Designing a minibinder against a DUF3168 domain-containing protein

The binder covers a surface of this DUF3168 domain-containing protein made of an N-terminal helix, a short strand and the loop that follows it. The binder has 72 residues and meets this surface mainly with three strands.

Target: MNASQIIYDKLAQFVDGKCYPLFIPKNTPNKPPYIVYQIISTEPDNSLYGITGHEWTNVQIDVYCQDYDDCLALSYQVVNELDRIKPSIYHGMQYVYDKESGLFRAIIEYGFWQTLSMN

Starting binder: PLTLRELYIKAREAIKEKLGIDVEIKPDNFLETKDGMRLFIAIDGEAWMVKNAVDKNGDLNKDEIYKVLDER

Predicted starting complex, target first:
């Protein structure tokens, strides 16, 4: 399971499936709340025999809401859910209000160790 | 059924055939949902979502991809 699928599987429940990699799709409804995430970097764990299937992944998660209190509450739900990934690091959060769109945006940075299920 | 690697290679090829451009498609562009496999395509800073990008047989659904590309 790749990092993008892990993020979707954990966070889609909070936004009724409006959880998107990269950008908000042009051909979908963009009514808040929704989540957009980006894989910022990956650091693979390599061995003498090739890749191990393990990597450290850094991700940015953007939470968009119409209301400030909802944005704050949803952002904490996101952090709490991601904290279940072991091991992981919560790097921090920023809040931005975009006057043009009228949406609050929580910008969350998270890192986690991805171990593929090698069955 | 195709592997995810085979799917993203075929997706890049299908988009190249249709639009004549190279787009970056990685495994991360596919998302499995309860309603089917989604594919996210980024072109010139804009994103497009293809519903049902993989058919019942596990093959790439080129018709759905081309439909979305035609609508943009």
């Amino acid at each position: 399971m790749n990092a993008s699928q892990i993020i979707y599987d954990k966070l889609a429940q909070f936004v009724d499936g409006k959880c998107y990699p990269l950008f908000i799709p042009k051909n979908t409804p963009n009514k808040p709340p929704y989540i957009v995430y980006q894989i910022i970097s990956t650091e693979p764990d390599n061995s003498l025999y090739g890749i191990t299937g393990h990597e450290w992944t850094n991700v940015q998660i953007d939470v968009y809401c119409q209301d400030y209190d909802d944005c704050l509450a949803l952002s904490y739900q996101v952090v709490n859910e991601l904290d279940r990934i072991k091991p992981s690091i919560y790097h921090g959060m920023q809040y931005v209000y975009d006057k043009e769109s009228g949406l609050f945006r929580a910008i969350i940075e998270y890192g986690f160790w991805q171990t593929l299920s090698m069955n | 059924p195709l592997t995810l690697r085979e799917l993203y290679i075929k997706a890049r090829e299908a988009i190249k055939e249709k639009l004549g451009i190279d787009v970056e498609i990685k495994p991360d562009n596919f998302l499995e949902t309860k309603d089917g496999m989604r594919l996210f395509i980024a072109i010139d800073g804009e994103a497009w979502m293809v519903k049902n990008a993989v058919d019942k047989n596990g093959d790439l659904n080129k018709d759905e991809i081309y439909k979305v590309l035609d609508e943009r």

All structures and binding outcomes here come from computation, not from experiment. Replacements are always in the binder, and each variant is compared with the baseline, the best design so far.

1. Q: If L31E goes into the binder, is the predicted complex more or less stable? A: Far less stable. L31, on the first strand, rests against target S4, Q5, Y8 and P21. With glutamate, no reliable binding position emerges, probably because burying a charge here is costly.

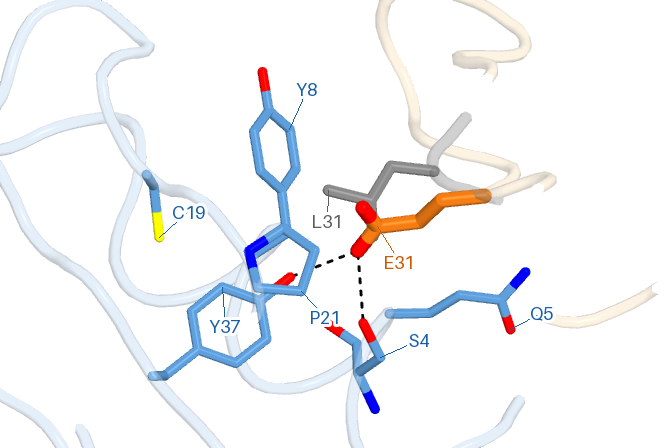
L31E near target S4, Q5, Y8 and P21, with the old side chain gray, the new one orange and target residues blue. These views use one predicted model apiece and draw its polar contacts as dashes; a bond that most other predictions lack is treated as absent in the text.

2. Q: After A47F, is the binder predicted to attach better than before? A: Yes, better. On the third strand, alanine touches target F23 and forms a backbone hydrogen bond with target K26. Phenylalanine keeps both and adds target P21, L22 and P25, apparently filling spare nonpolar space. Elsewhere, binder R38 gains a hydrogen bond to the target G17 backbone, and contacts shift at binder D28, L31 and M49. A47F joins the baseline.

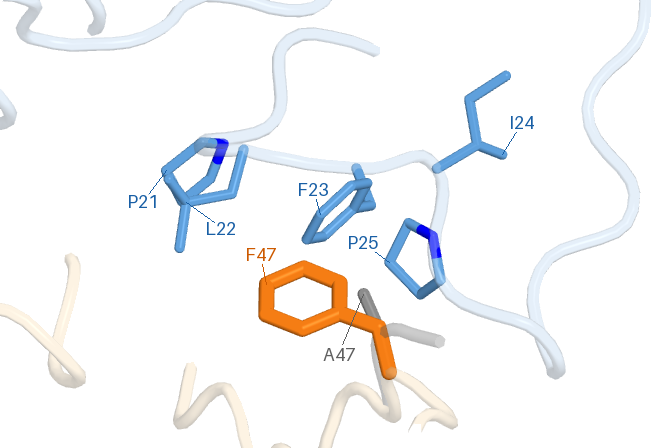
A47F beside target P21 through P25.

3. Q: Say we engineer in T33I, F40Y and F47L. Gain, loss or no real change in predicted binding? A: A large loss. In the baseline, T33 touches target Y8, F40 meets target Y20, P21 and P25, and F47 lies along the target loop. The variant has no dependable placement, and the blame cannot be pinned on one replacement.

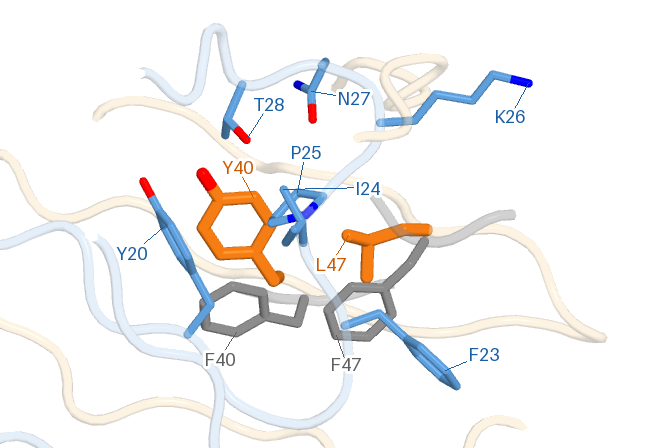
F47L and F40Y, overlaid on the earlier design's pose, near target Y20, F23 and P25.

4. Q: With E46M, is the modelled complex more or less stable? A: Much less stable. E46, on the third strand, lies against target K26 and forms a salt bridge with it. Methionine cannot pair with that positive charge, which may be why the binder's position becomes uncertain.

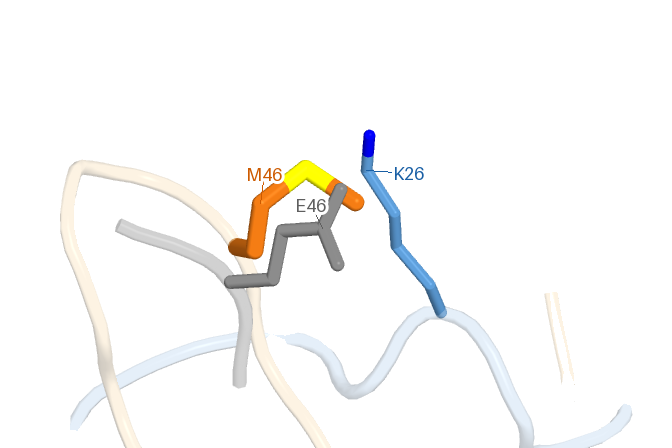
E46M beside target K26.

5. Q: Does F47Y make the binder attach better in the prediction? A: No, about as before. Tyrosine keeps target F23, P25 and the backbone bond to K26. It exchanges nonpolar contact with target P21 and L22 for a hydrogen bond to the P21 backbone, seemingly an even trade. F47 stays.

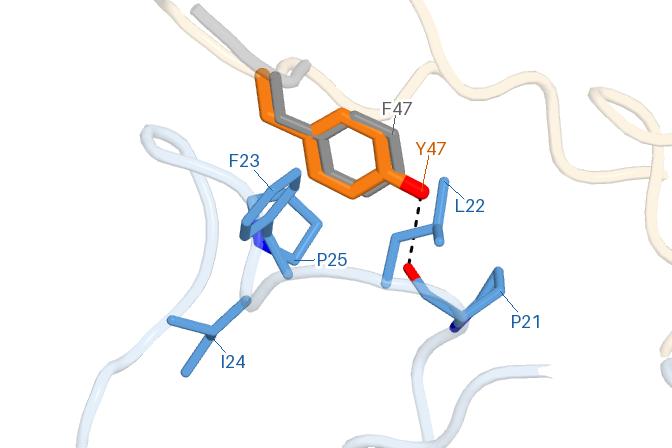
F47Y with target P21, L22, F23 and P25.

6. Q: Say we introduce E46Y. Is a gain, a loss or no real change expected? A: A large loss, with no trustworthy arrangement of the chains. A ring can lie along a lysine, but it offers target K26 no negative charge. As with methionine, the missing salt bridge is a plausible cause.

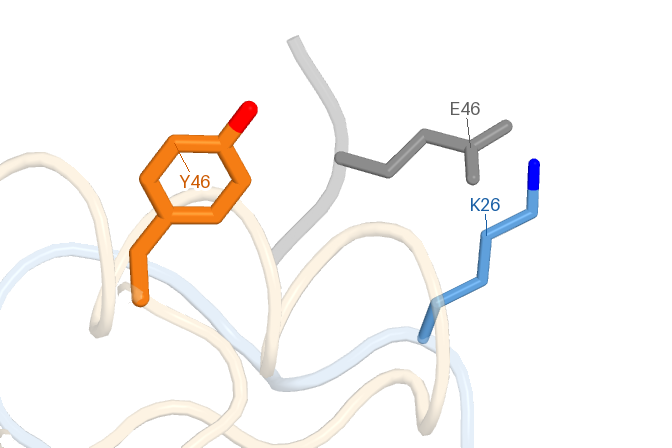
E46Y, overlaid on the earlier design's pose, near target K26.

7. Q: If F40K goes in, is the computed complex more or less stable? A: Far less stable, and the docking becomes unreliable. F40, on the second strand, sits against target Y20, P21 and P25. These rings likely suit a flat aromatic partner better than a flexible, charged lysine.

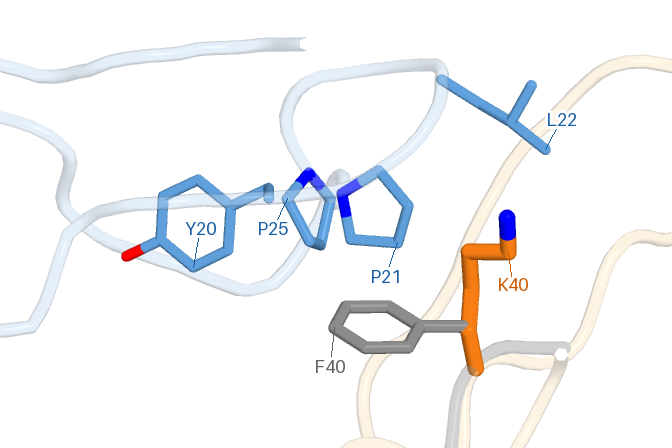
F40K, overlaid on the earlier design's pose, near target Y20, P21 and P25.

8. Q: After E32R, F40Y and A42F, is attachment predicted to improve? A: Yes, it improves. R32 keeps the backbone hydrogen bond to target Q5. Y40 holds target P21 and P25, though not Y20 in this model. F42 reaches target F23 from the second strand, where alanine made no lasting contact. That ring pairing may help, but no replacement is tested alone. All three enter the baseline.

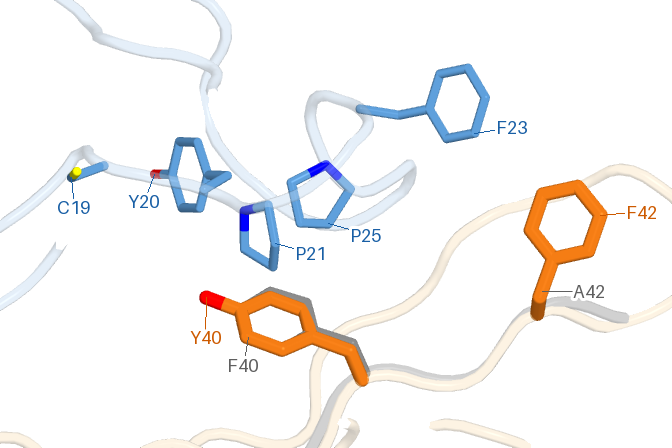
F40Y and A42F with target Y20, P21, F23 and P25.

9. Q: Say we combine D28T, L31R and E46P. Gain, loss or no real change in modelled binding? A: A large loss, leaving no credible placement. In the baseline, loop residue D28 hydrogen-bonds to target N2, L31 touches target Q5 and Y8, and E46 meets target K26. A charge at 31 and removal of the acid at 46 echo earlier losses, and proline can distort a strand, but these effects cannot be separated.

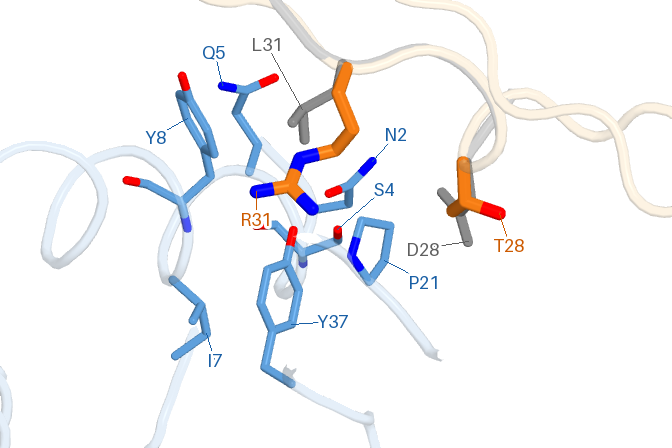
L31R and D28T, overlaid on the earlier design's pose, near target N2, S4, Q5 and Y8.

10. Q: With R38S, is the predicted complex more or less stable? A: Less stable. From the second strand, R38 leans on target Y8 and hydrogen-bonds to the backbone of target G17 and C19. Serine, presumably too short, makes no persistent contact. Binder M49 also loses touch with target Y20.

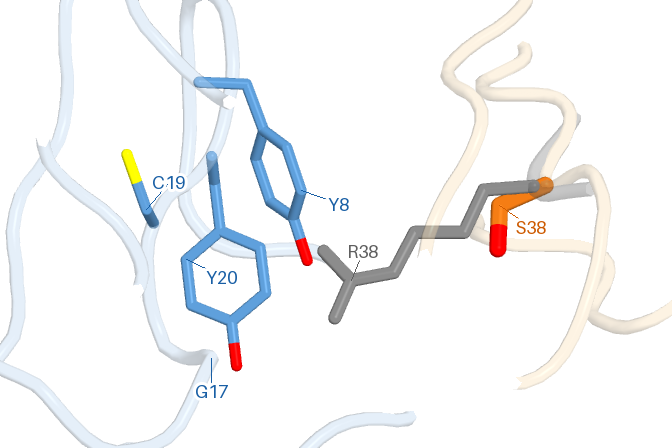
R38S near target Y8, G17, C19 and Y20.

11. Q: Is the binder expected to attach better after L31I? A: Yes, better. Isoleucine retains target Q5 and Y8 and adds S4, although binder R38 loses its bond to target C19. The branched nonpolar side chain suits a strand and may fit the target helix more closely. L31I is carried forward.

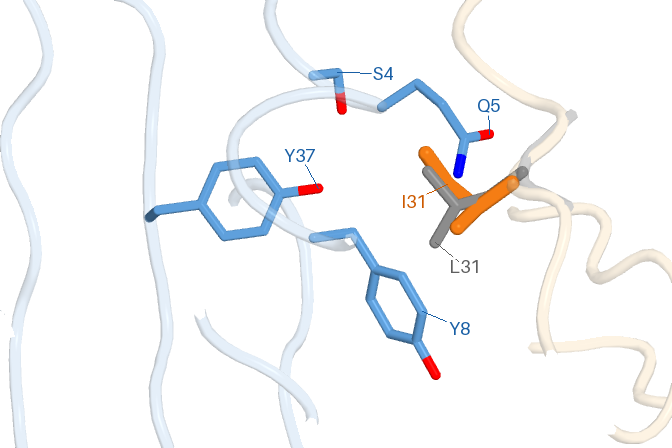
L31I against target S4, Q5 and Y8.

12. Q: Say we make I31L, R32K and F47L. Gain, loss or no real change in computed binding? A: A loss. Positions 31 and 32 keep their target partners, but L47 misses target L22, and binder Y40 loses target P25. Thinner coverage of the target loop may contribute, as may undoing the isoleucine; neither is isolated here.

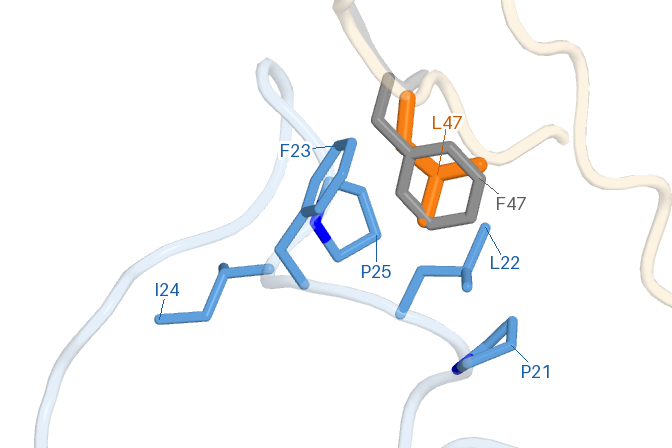
F47L beside target P21, L22, F23 and P25.

13. Q: If R38Y, F47L and W48N go in, is the modelled complex more or less stable? A: Much less stable, with no convincing binding position. The variant gives up the arginine that bonds to target G17, the ring that spans target P21 to P25, and the tryptophan against target K26 and N27. Any of these could matter.

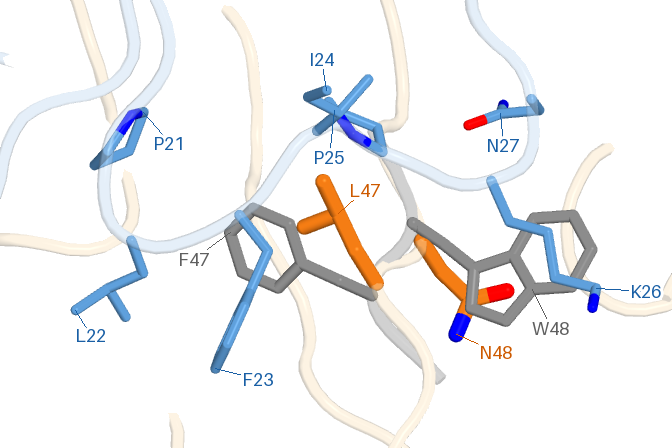
F47L and W48N, overlaid on the earlier design's pose, near target P21 through N27.

14. Q: Does R32I improve predicted attachment? A: No, the binder attaches less well. Isoleucine preserves this first-strand position's backbone hydrogen bond to target Q5 and even adds contact with that residue. The contacts do not explain the decline.

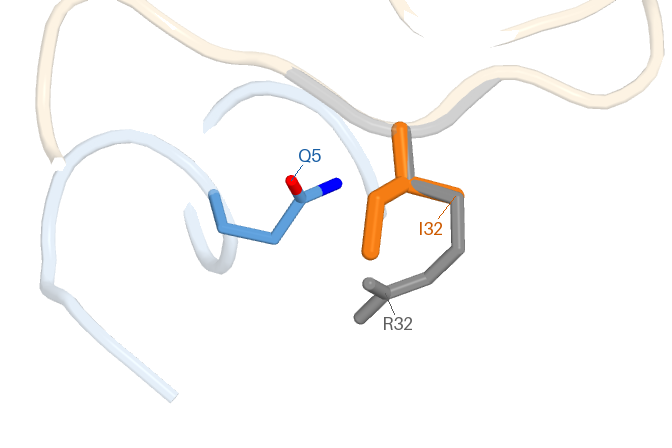
R32I beside target Q5.

15. Q: Say we engineer in Y40V. Is a gain, a loss or no real change predicted? A: A large loss, and the binder finds no well-defined position. In this baseline, Y40 covers target Y20, P21 and P25. Valine is nonpolar but probably too small to span them. Taken with the lysine result, this suggests a need for a ring.

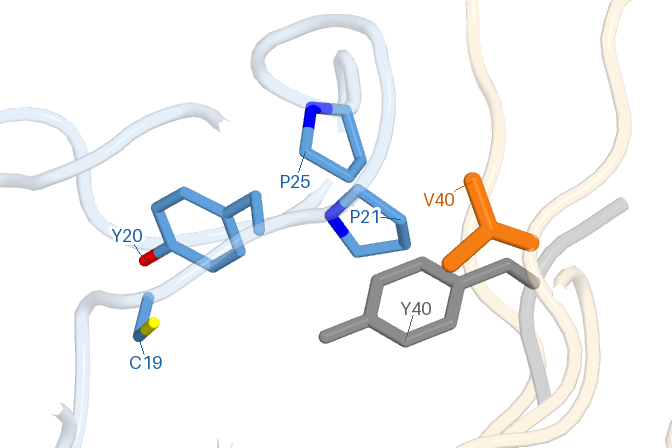
Y40V near target Y20, P21 and P25.

16. Q: With F42Y, is the computed complex more or less stable? A: About equally stable. Either ring rests against target F23, and the added hydroxyl finds no hydrogen-bond partner on the target. F42 stays.

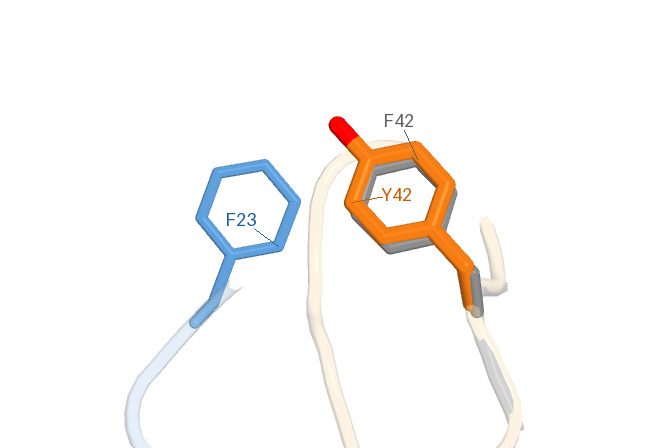
F42Y beside target F23.

17. Q: After D28Q, is the binder predicted to attach better? A: No, about as before. In this loop, aspartate and glutamine both only graze target N2 and S4, so there is probably little to gain or lose. D28 stays.

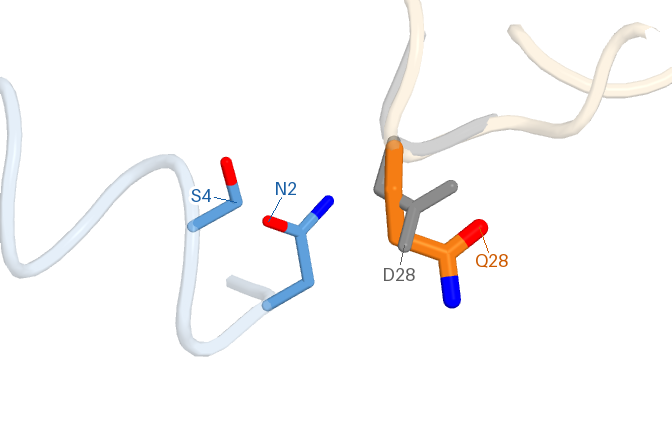
D28Q near target N2 and S4.

The best design is variant 11, which carries L31I, E32R, F40Y, A42F and A47F. It is predicted to bind far better than the starting binder, and its interface is modelled with confidence.

Final binder: PLTLRELYIKAREAIKEKLGIDVEIKPDNFIRTKDGMRLYIFIDGEFWMVKNAVDKNGDLNKDEIYKVLDER

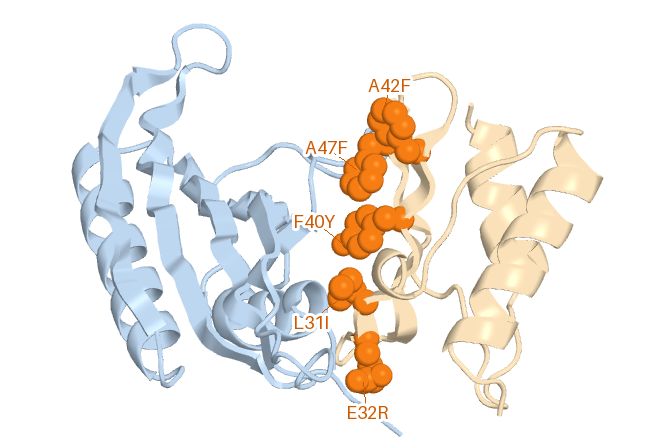
The whole final complex, with the target pale blue, the binder pale orange and side chains that differ from the start as orange spheres.

What does this target want from a binder? Over the target's stretch from Y20 to P25, the predictions favor aromatic rings at binder positions 40 and 47, with phenylalanine or tyrosine serving at either. A ring at 42 also meets target F23, though its separate benefit is untested. Against the target helix they favor a nonpolar residue at 31, with isoleucine ahead of leucine.

Among polar contacts, they favor glutamate at binder 46, opposite target K26, and arginine at 38, reaching target Y8 and the G17 backbone. The best design also keeps backbone hydrogen bonds from binder 32, 47 and 49 to target Q5, K26 and N27 respectively. Binder T33 rests on the target helix and W48 and M49 on the target loop, but none is tested alone.

The predictions argue against a charge at binder 31, lysine or valine at 40, removing the acid at 46, serine at 38 and isoleucine at 32.